A phenylalanine on one helix of a Pedobacter transposase lay amid a mixed site of tyrosines, amides and charged side chains. The binder modelled against it was a 113-residue nanobody, numbered sequentially along its chain.

Target, possibly a single domain: MNSDPEITPKIIIDIVESYYRGKKATEICQEFSIERQALDNWLFDYGHIANDILKLKNENDRLKEMYKSLEATNLSLYHEIEDLQKKLVFRSK

Starting nanobody: QVQLVESGGGLVQPGRSLRLSCAASGYTVEDYATAWYRQAPGKQRELVASIYESGNTRYADSVKGRFTISRDNGKNTVYLQMNSLKPEDTAVYYCNVGAGDYWGQGTQVTVSS

Predicted starting complex, target first:
């Protein structure tokens, strides 16, 4: 019987995350040459943690996009204020 | 639309048995993993048992040997047979699909002398 390739804890977490992203268990088992029982054991042991990590990653991505949008808006408003201030100085002269 | 309806909870004496049912609709129980969780007052929800698409089952150490998860594909229902119940099994029991994406309303199990 052939031994499996080295499976690290990081690979296990990545596999479990892919399952919760919707990848089929049969595809996972074929791609990594693992037995179904091993996958199911990992889903049980690491599923809650991996799913929580995935939700946090998605929220982090959402917050990064919101911050980027707000930063762009702030920069635009800053330039508009500077423009209006120049107009006020011109009219006073 | 996925819906999960738990039933079978109640008040029982220690050492007795209960069977919980999770009637599912909007998905097929043999195509997706279904799990039972429980939550006691003031505690986090904990995973109790899972049945996977393969038919493989897994259990938390605290219930291993006492609880059995199973499914009836014809009724699209997942069961949790709870034997040798202890006061520490007192909790609201929830069935779950999608690792927390879909939950039932829960069924109360109280084990008290």

All structures and effects described here were predicted by computation, and none was measured. That target phenylalanine, Phe44, was contacted mainly by the nanobody's CDR2 loop. Each variant was compared with the reference, the best design up to that point, and every swap was in the nanobody.

## Variant 1: Glu52, Lys58, Ile59

Swapping Tyr52 to Glu, Arg58 to Lys and Tyr59 to Ile, all in CDR2, was predicted to destabilize the complex greatly. Tyr52 had packed against target Asp40 and Leu43, so a glutamate there might have met repulsion. No reliable pose emerged to confirm this.

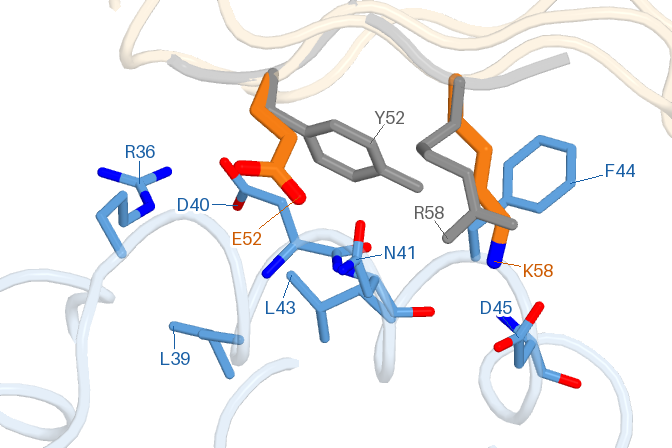
Tyr52 to Glu and Arg58 to Lys on the reference pose near target Asp40 and Phe44, with old side chains gray, new ones orange and target residues blue. Dashes in these pictures mark polar contacts in a single prediction; only those that persist from model to model count as bonds in the text.

## Variant 2: Tyr50, Arg54, Phe58

Ser50 to Tyr, Ser54 to Arg and Arg58 to Phe gave a large predicted loss, with no dependable pose. Ser50 already touched target Phe44, perhaps leaving little room, and phenylalanine could not reproduce Arg58's hydrogen bond to target Asn41 or salt bridge with Asp45.

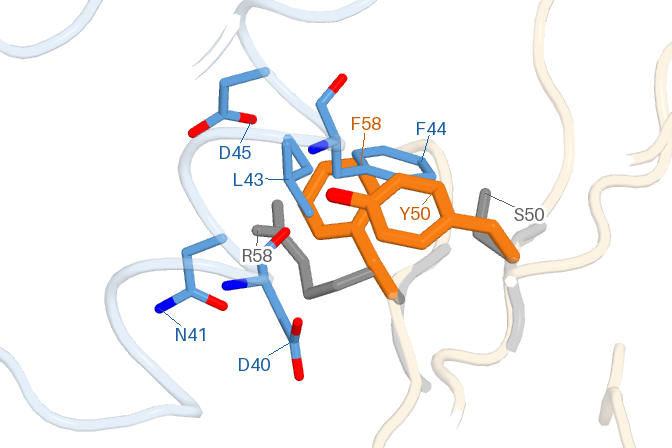
Ser50 to Tyr and Arg58 to Phe, overlaid on the reference near target Asn41, Phe44 and Asp45.

## Variant 3: Phe52

Tyr52 to Phe was predicted to bind better. Removing the hydroxyl cost a hydrogen bond to the backbone of target Phe44, but the ring kept its contacts with Asp40 and Leu43 and now packed against Phe44 too. Nonpolar contact apparently outweighed the lost bond, and this variant became the reference.

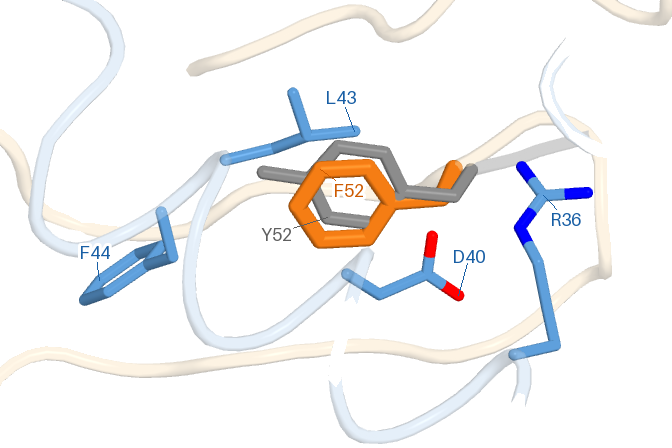
Tyr52 to Phe beside target Asp40, Leu43 and Phe44.

## Variant 4: Arg52, Arg54, Thr98

With Phe52 to Arg, Ser54 to Arg and Gly98 to Thr, predicted binding was sharply reduced and the pose became uncertain. Gly98, in CDR3, had only grazed target Tyr20. The arginines replaced residues touching target Leu43 and Arg36 respectively, both plausibly poor neighbours for a positive charge.

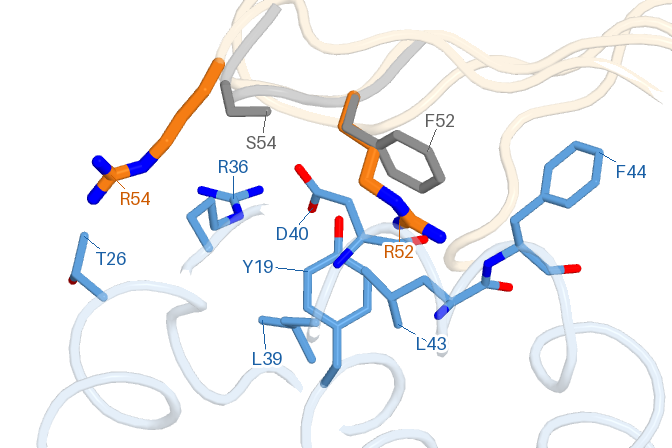
Phe52 to Arg and Ser54 to Arg on the reference pose near target Arg36, Asp40 and Leu43.

## Variant 5: Ala54

Ser54 to Ala underperformed in silico. The serine had rested against target Arg36 and hydrogen-bonded to Asp40. Although the new pose was unreliable, alanine lacks only the hydroxyl, which suggested that this bond mattered.

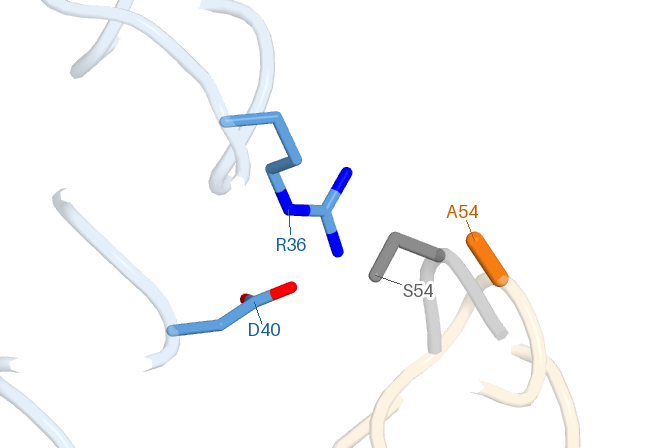
Ser54 to Ala beside target Arg36 and Asp40.

## Variant 6: Lys52, Phe53, Tyr101

Phe52 to Lys, Glu53 to Phe and Asp101 to Tyr were together predicted to bind far worse, leaving the docking unresolved. Besides the ring at 52, they removed two salt-bridging acids: Glu53 had paired with target Arg36, and CDR3's Asp101 with target Lys55.

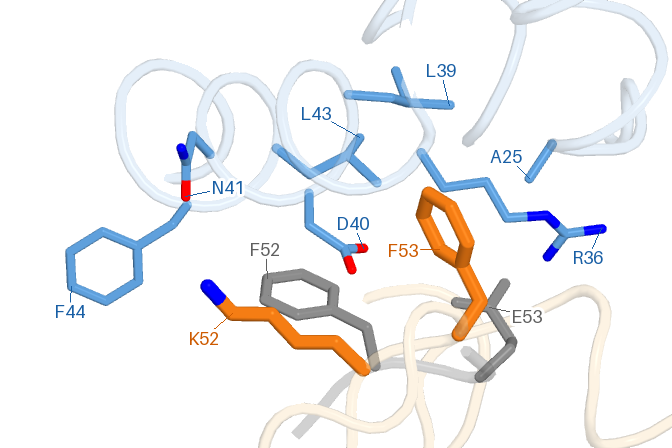
Phe52 to Lys and Glu53 to Phe near target Arg36, Leu43 and Phe44.

## Variant 7: His58

Arg58 to His caused a large predicted loss. Arginine had packed against target Asn41 and Phe44, hydrogen-bonded to Asn41 and paired with Asp45. Histidine, shorter and mostly neutral, probably could not keep that salt bridge, though its placement was uncertain.

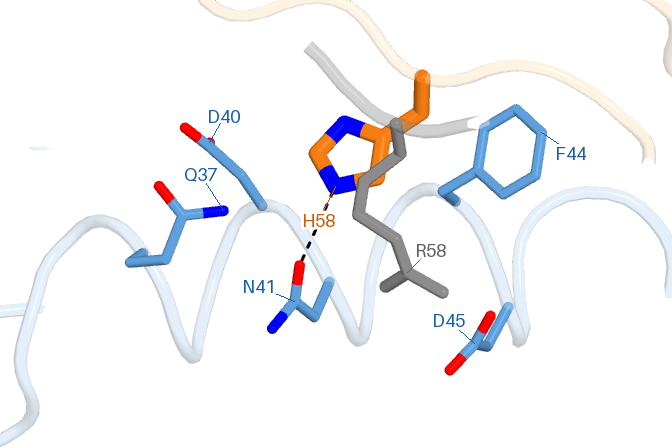
Arg58 to His beside target Asn41, Phe44 and Asp45.

## Variant 8: Asn52

Phe52 to Asn was predicted to destabilize the complex severely, and no trustworthy pose remained. A small polar amide presumably could not replace the ring's packing against target Leu43 and Phe44.

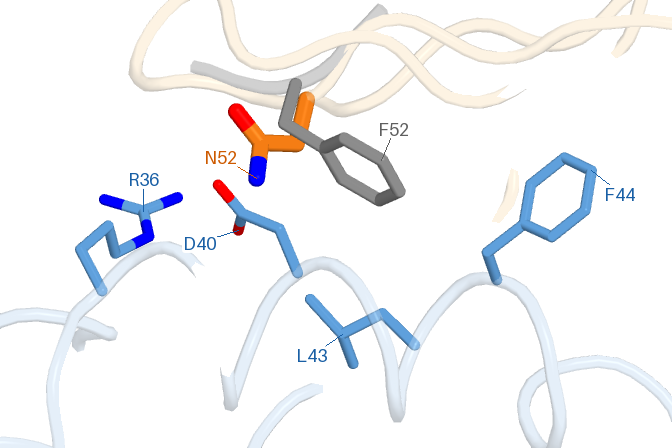
Phe52 to Asn, superimposed on the reference near target Asp40, Leu43 and Phe44.

## Variant 9: Ile50, Ser58, Gln99

Predicted binding was reduced by Ser50 to Ile, Arg58 to Ser and Ala99 to Gln. In CDR3, Ala99 had packed against target Tyr20, its backbone hydrogen-bonding to Asn51. Added bulk at 50 or 99, or the loss of arginine's reach, could have been responsible; the uncertain pose did not distinguish them.

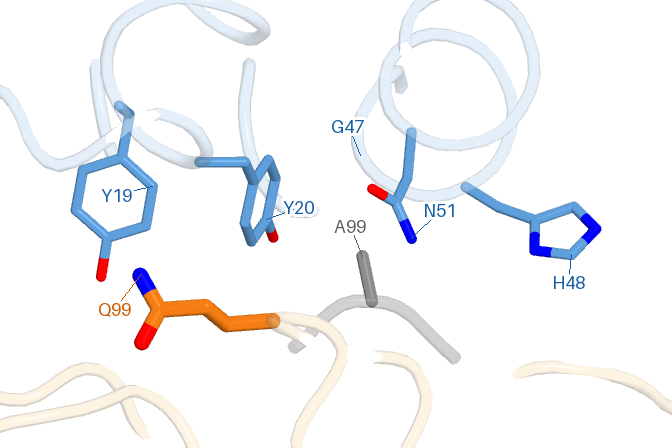
Ala99 to Gln on the reference pose near target Tyr20 and Asn51.

## Variant 10: Leu52, Pro53, Glu101

The combination of Phe52 to Leu, Glu53 to Pro and Asp101 to Glu fell far behind in silico, without a credible pose. Leucine stayed nonpolar and Glu101 stayed acidic, but proline removed the charge facing target Arg36 and may have distorted CDR2.

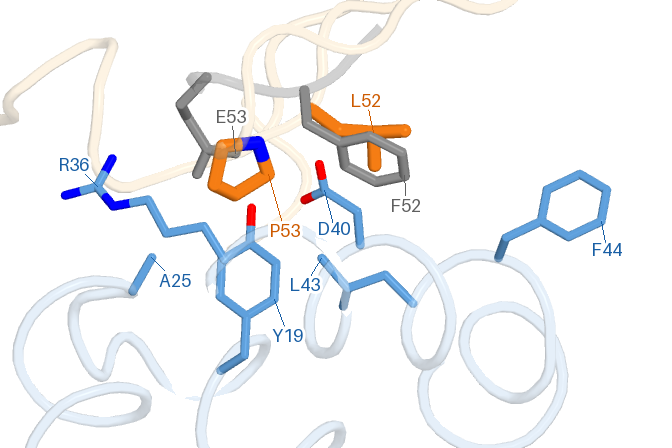
Phe52 to Leu and Glu53 to Pro near target Tyr19, Arg36 and Leu43.

## Variant 11: Leu52, His54, His58

Phe52 to Leu, Ser54 to His and Arg58 to His were predicted to bind much worse. All three replaced residues lining the target helix between Arg36 and Asp45. With the pose in doubt, and His58 already costly alone, leucine's own effect remained unknown.

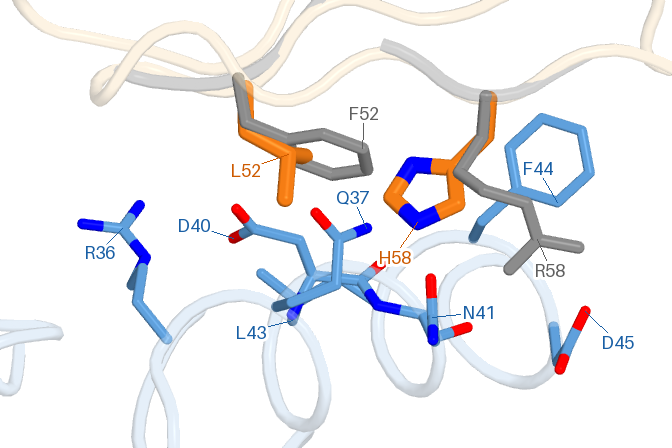
Phe52 to Leu and Arg58 to His, laid over the reference near target Asn41, Leu43 and Phe44.

## Variant 12: Tyr53

Glu53 to Tyr brought a steep predicted loss and an unsettled pose. Glutamate had packed against and hydrogen-bonded to target Tyr19 while pairing with Arg36. Tyrosine can also hydrogen-bond, so the missing charge or added bulk was the likelier cause.

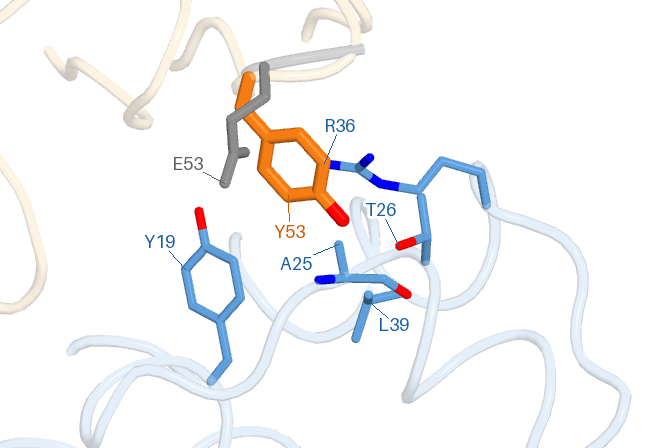
Glu53 to Tyr on the reference pose near target Tyr19 and Arg36.

## Variant 13: Phe50, Trp53, Lys56

After Ser50 to Phe, Glu53 to Trp and Asn56 to Lys, predicted binding was greatly reduced. Asn56 had hydrogen-bonded to target Gln37 and Asp40. Three larger side chains may have crowded CDR2's contacts, although the model could not place the variant with confidence.

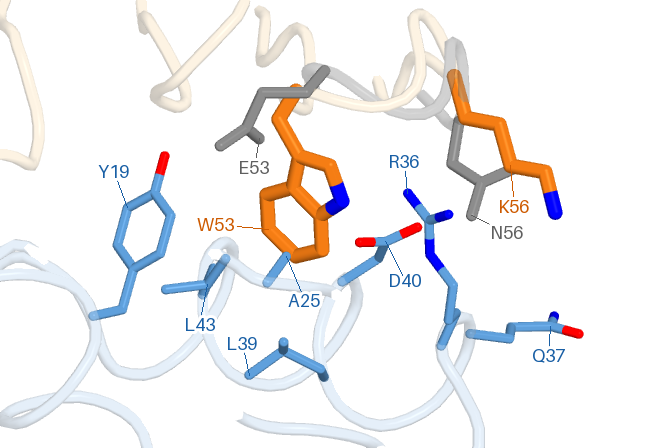
Glu53 to Trp and Asn56 to Lys near target Tyr19, Arg36, Gln37 and Asp40.

## Variant 14: Pro33, Leu52, Thr54

Ala33 to Pro, Phe52 to Leu and Ser54 to Thr underperformed badly in silico, yielding no firm pose. Ala33, in CDR1, had just brushed target Tyr19. Threonine retained a hydroxyl, so its branching, proline's rigidity or the lost ring were all possible causes.

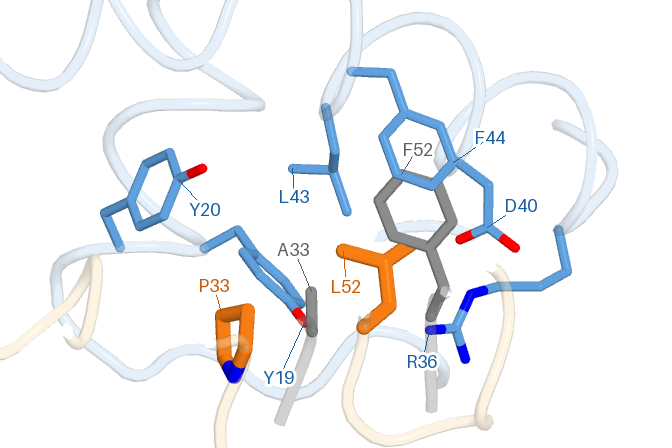
Ala33 to Pro and Phe52 to Leu near target Tyr19, Leu43 and Phe44.

## Variant 15: Tyr58, Ser100, Gly101

Arg58 to Tyr, Gly100 to Ser and Asp101 to Gly were predicted to destabilize the complex strongly, and the pose was doubtful. Gly100 had only skimmed target Asn51 and Lys55. Losing the salt bridges to target Asp45 and Lys55 seemed the more likely explanation.

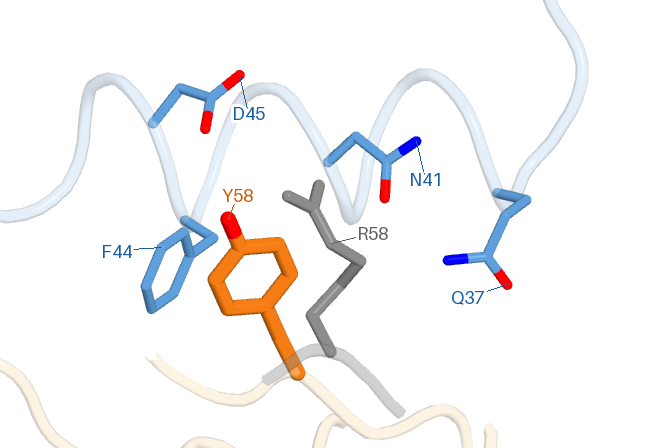
Arg58 to Tyr beside target Asn41, Phe44 and Asp45.

## Variant 16: Ile28, His58, Tyr98

Thr28 to Ile, Arg58 to His and Gly98 to Tyr produced a large predicted gain, and this variant became the reference. Where glycine had scarcely reached target Tyr20, Tyr98 packed against Tyr19, Tyr20 and Leu43. His58 gave up the salt bridge with target Asp45 but hydrogen-bonded to Asn41 and packed against Asp40, Asn41 and Phe44. Elsewhere, nanobody Tyr37 gained a hydrogen bond to target His48, while nanobody Asp101 came near the like-charged target Asp52.

Because His58 alone had been costly, the other two swaps evidently changed the balance. Position 28, in CDR1, made no steady target contact before or after, making Tyr98 the probable contributor, although no variant isolated it.

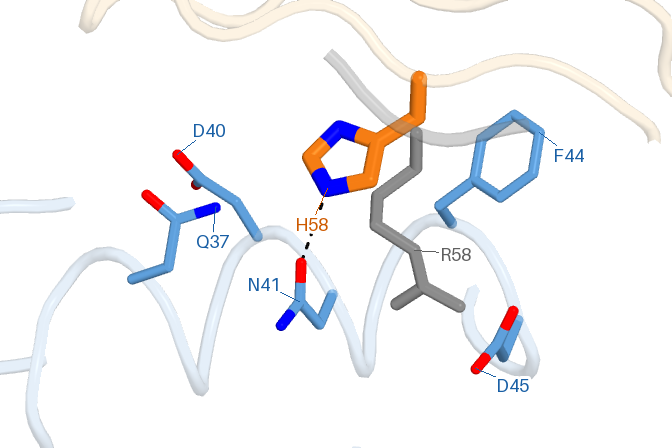
Arg58 to His beside target Asp40, Asn41 and Phe44.

## What the predictions favored

The best design carried Ile28, Phe52, His58 and Tyr98. It was predicted to bind far better than the start, with moderate confidence in its interface.

Final nanobody: QVQLVESGGGLVQPGRSLRLSCAASGYIVEDYATAWYRQAPGKQRELVASIFESGNTHYADSVKGRFTISRDNGKNTVYLQMNSLKPEDTAVYYCNVYAGDYWGQGTQVTVSS

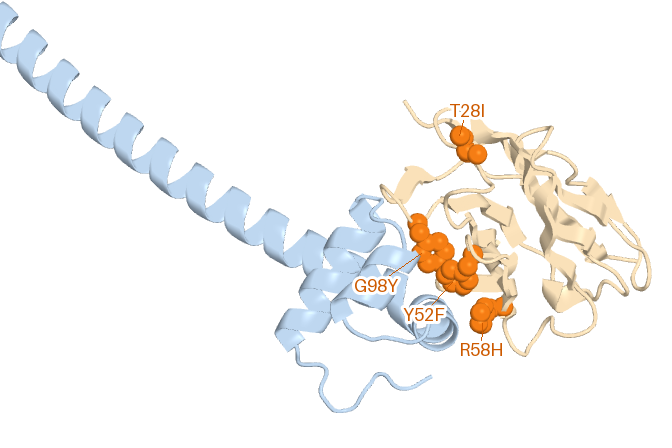
The whole final complex, with the target pale blue, the nanobody pale orange and side chains differing from the start as orange spheres.

The predictions favored aromatic packing on the target's nonpolar patch: nanobody Phe52 against Leu43 and Phe44 and, less certainly, Tyr98 against Tyr19, Tyr20 and Leu43. Around this core they favored an acid at 53 for target Arg36, a small hydroxyl at 54 for Asp40, and a hydrogen-bonding side chain at 58 for Asn41. Nanobody Ser50, Asn56 and Asp101 also held contacts, but were changed only in combinations.

The clearest things to avoid were a small polar residue at 52, a ring replacing Glu53, removal of the hydroxyl at 54, and histidine at 58 without accompanying swaps. Charge at 52 and bulk at 50 or 54 appeared only in combinations, all predicted to bind worse.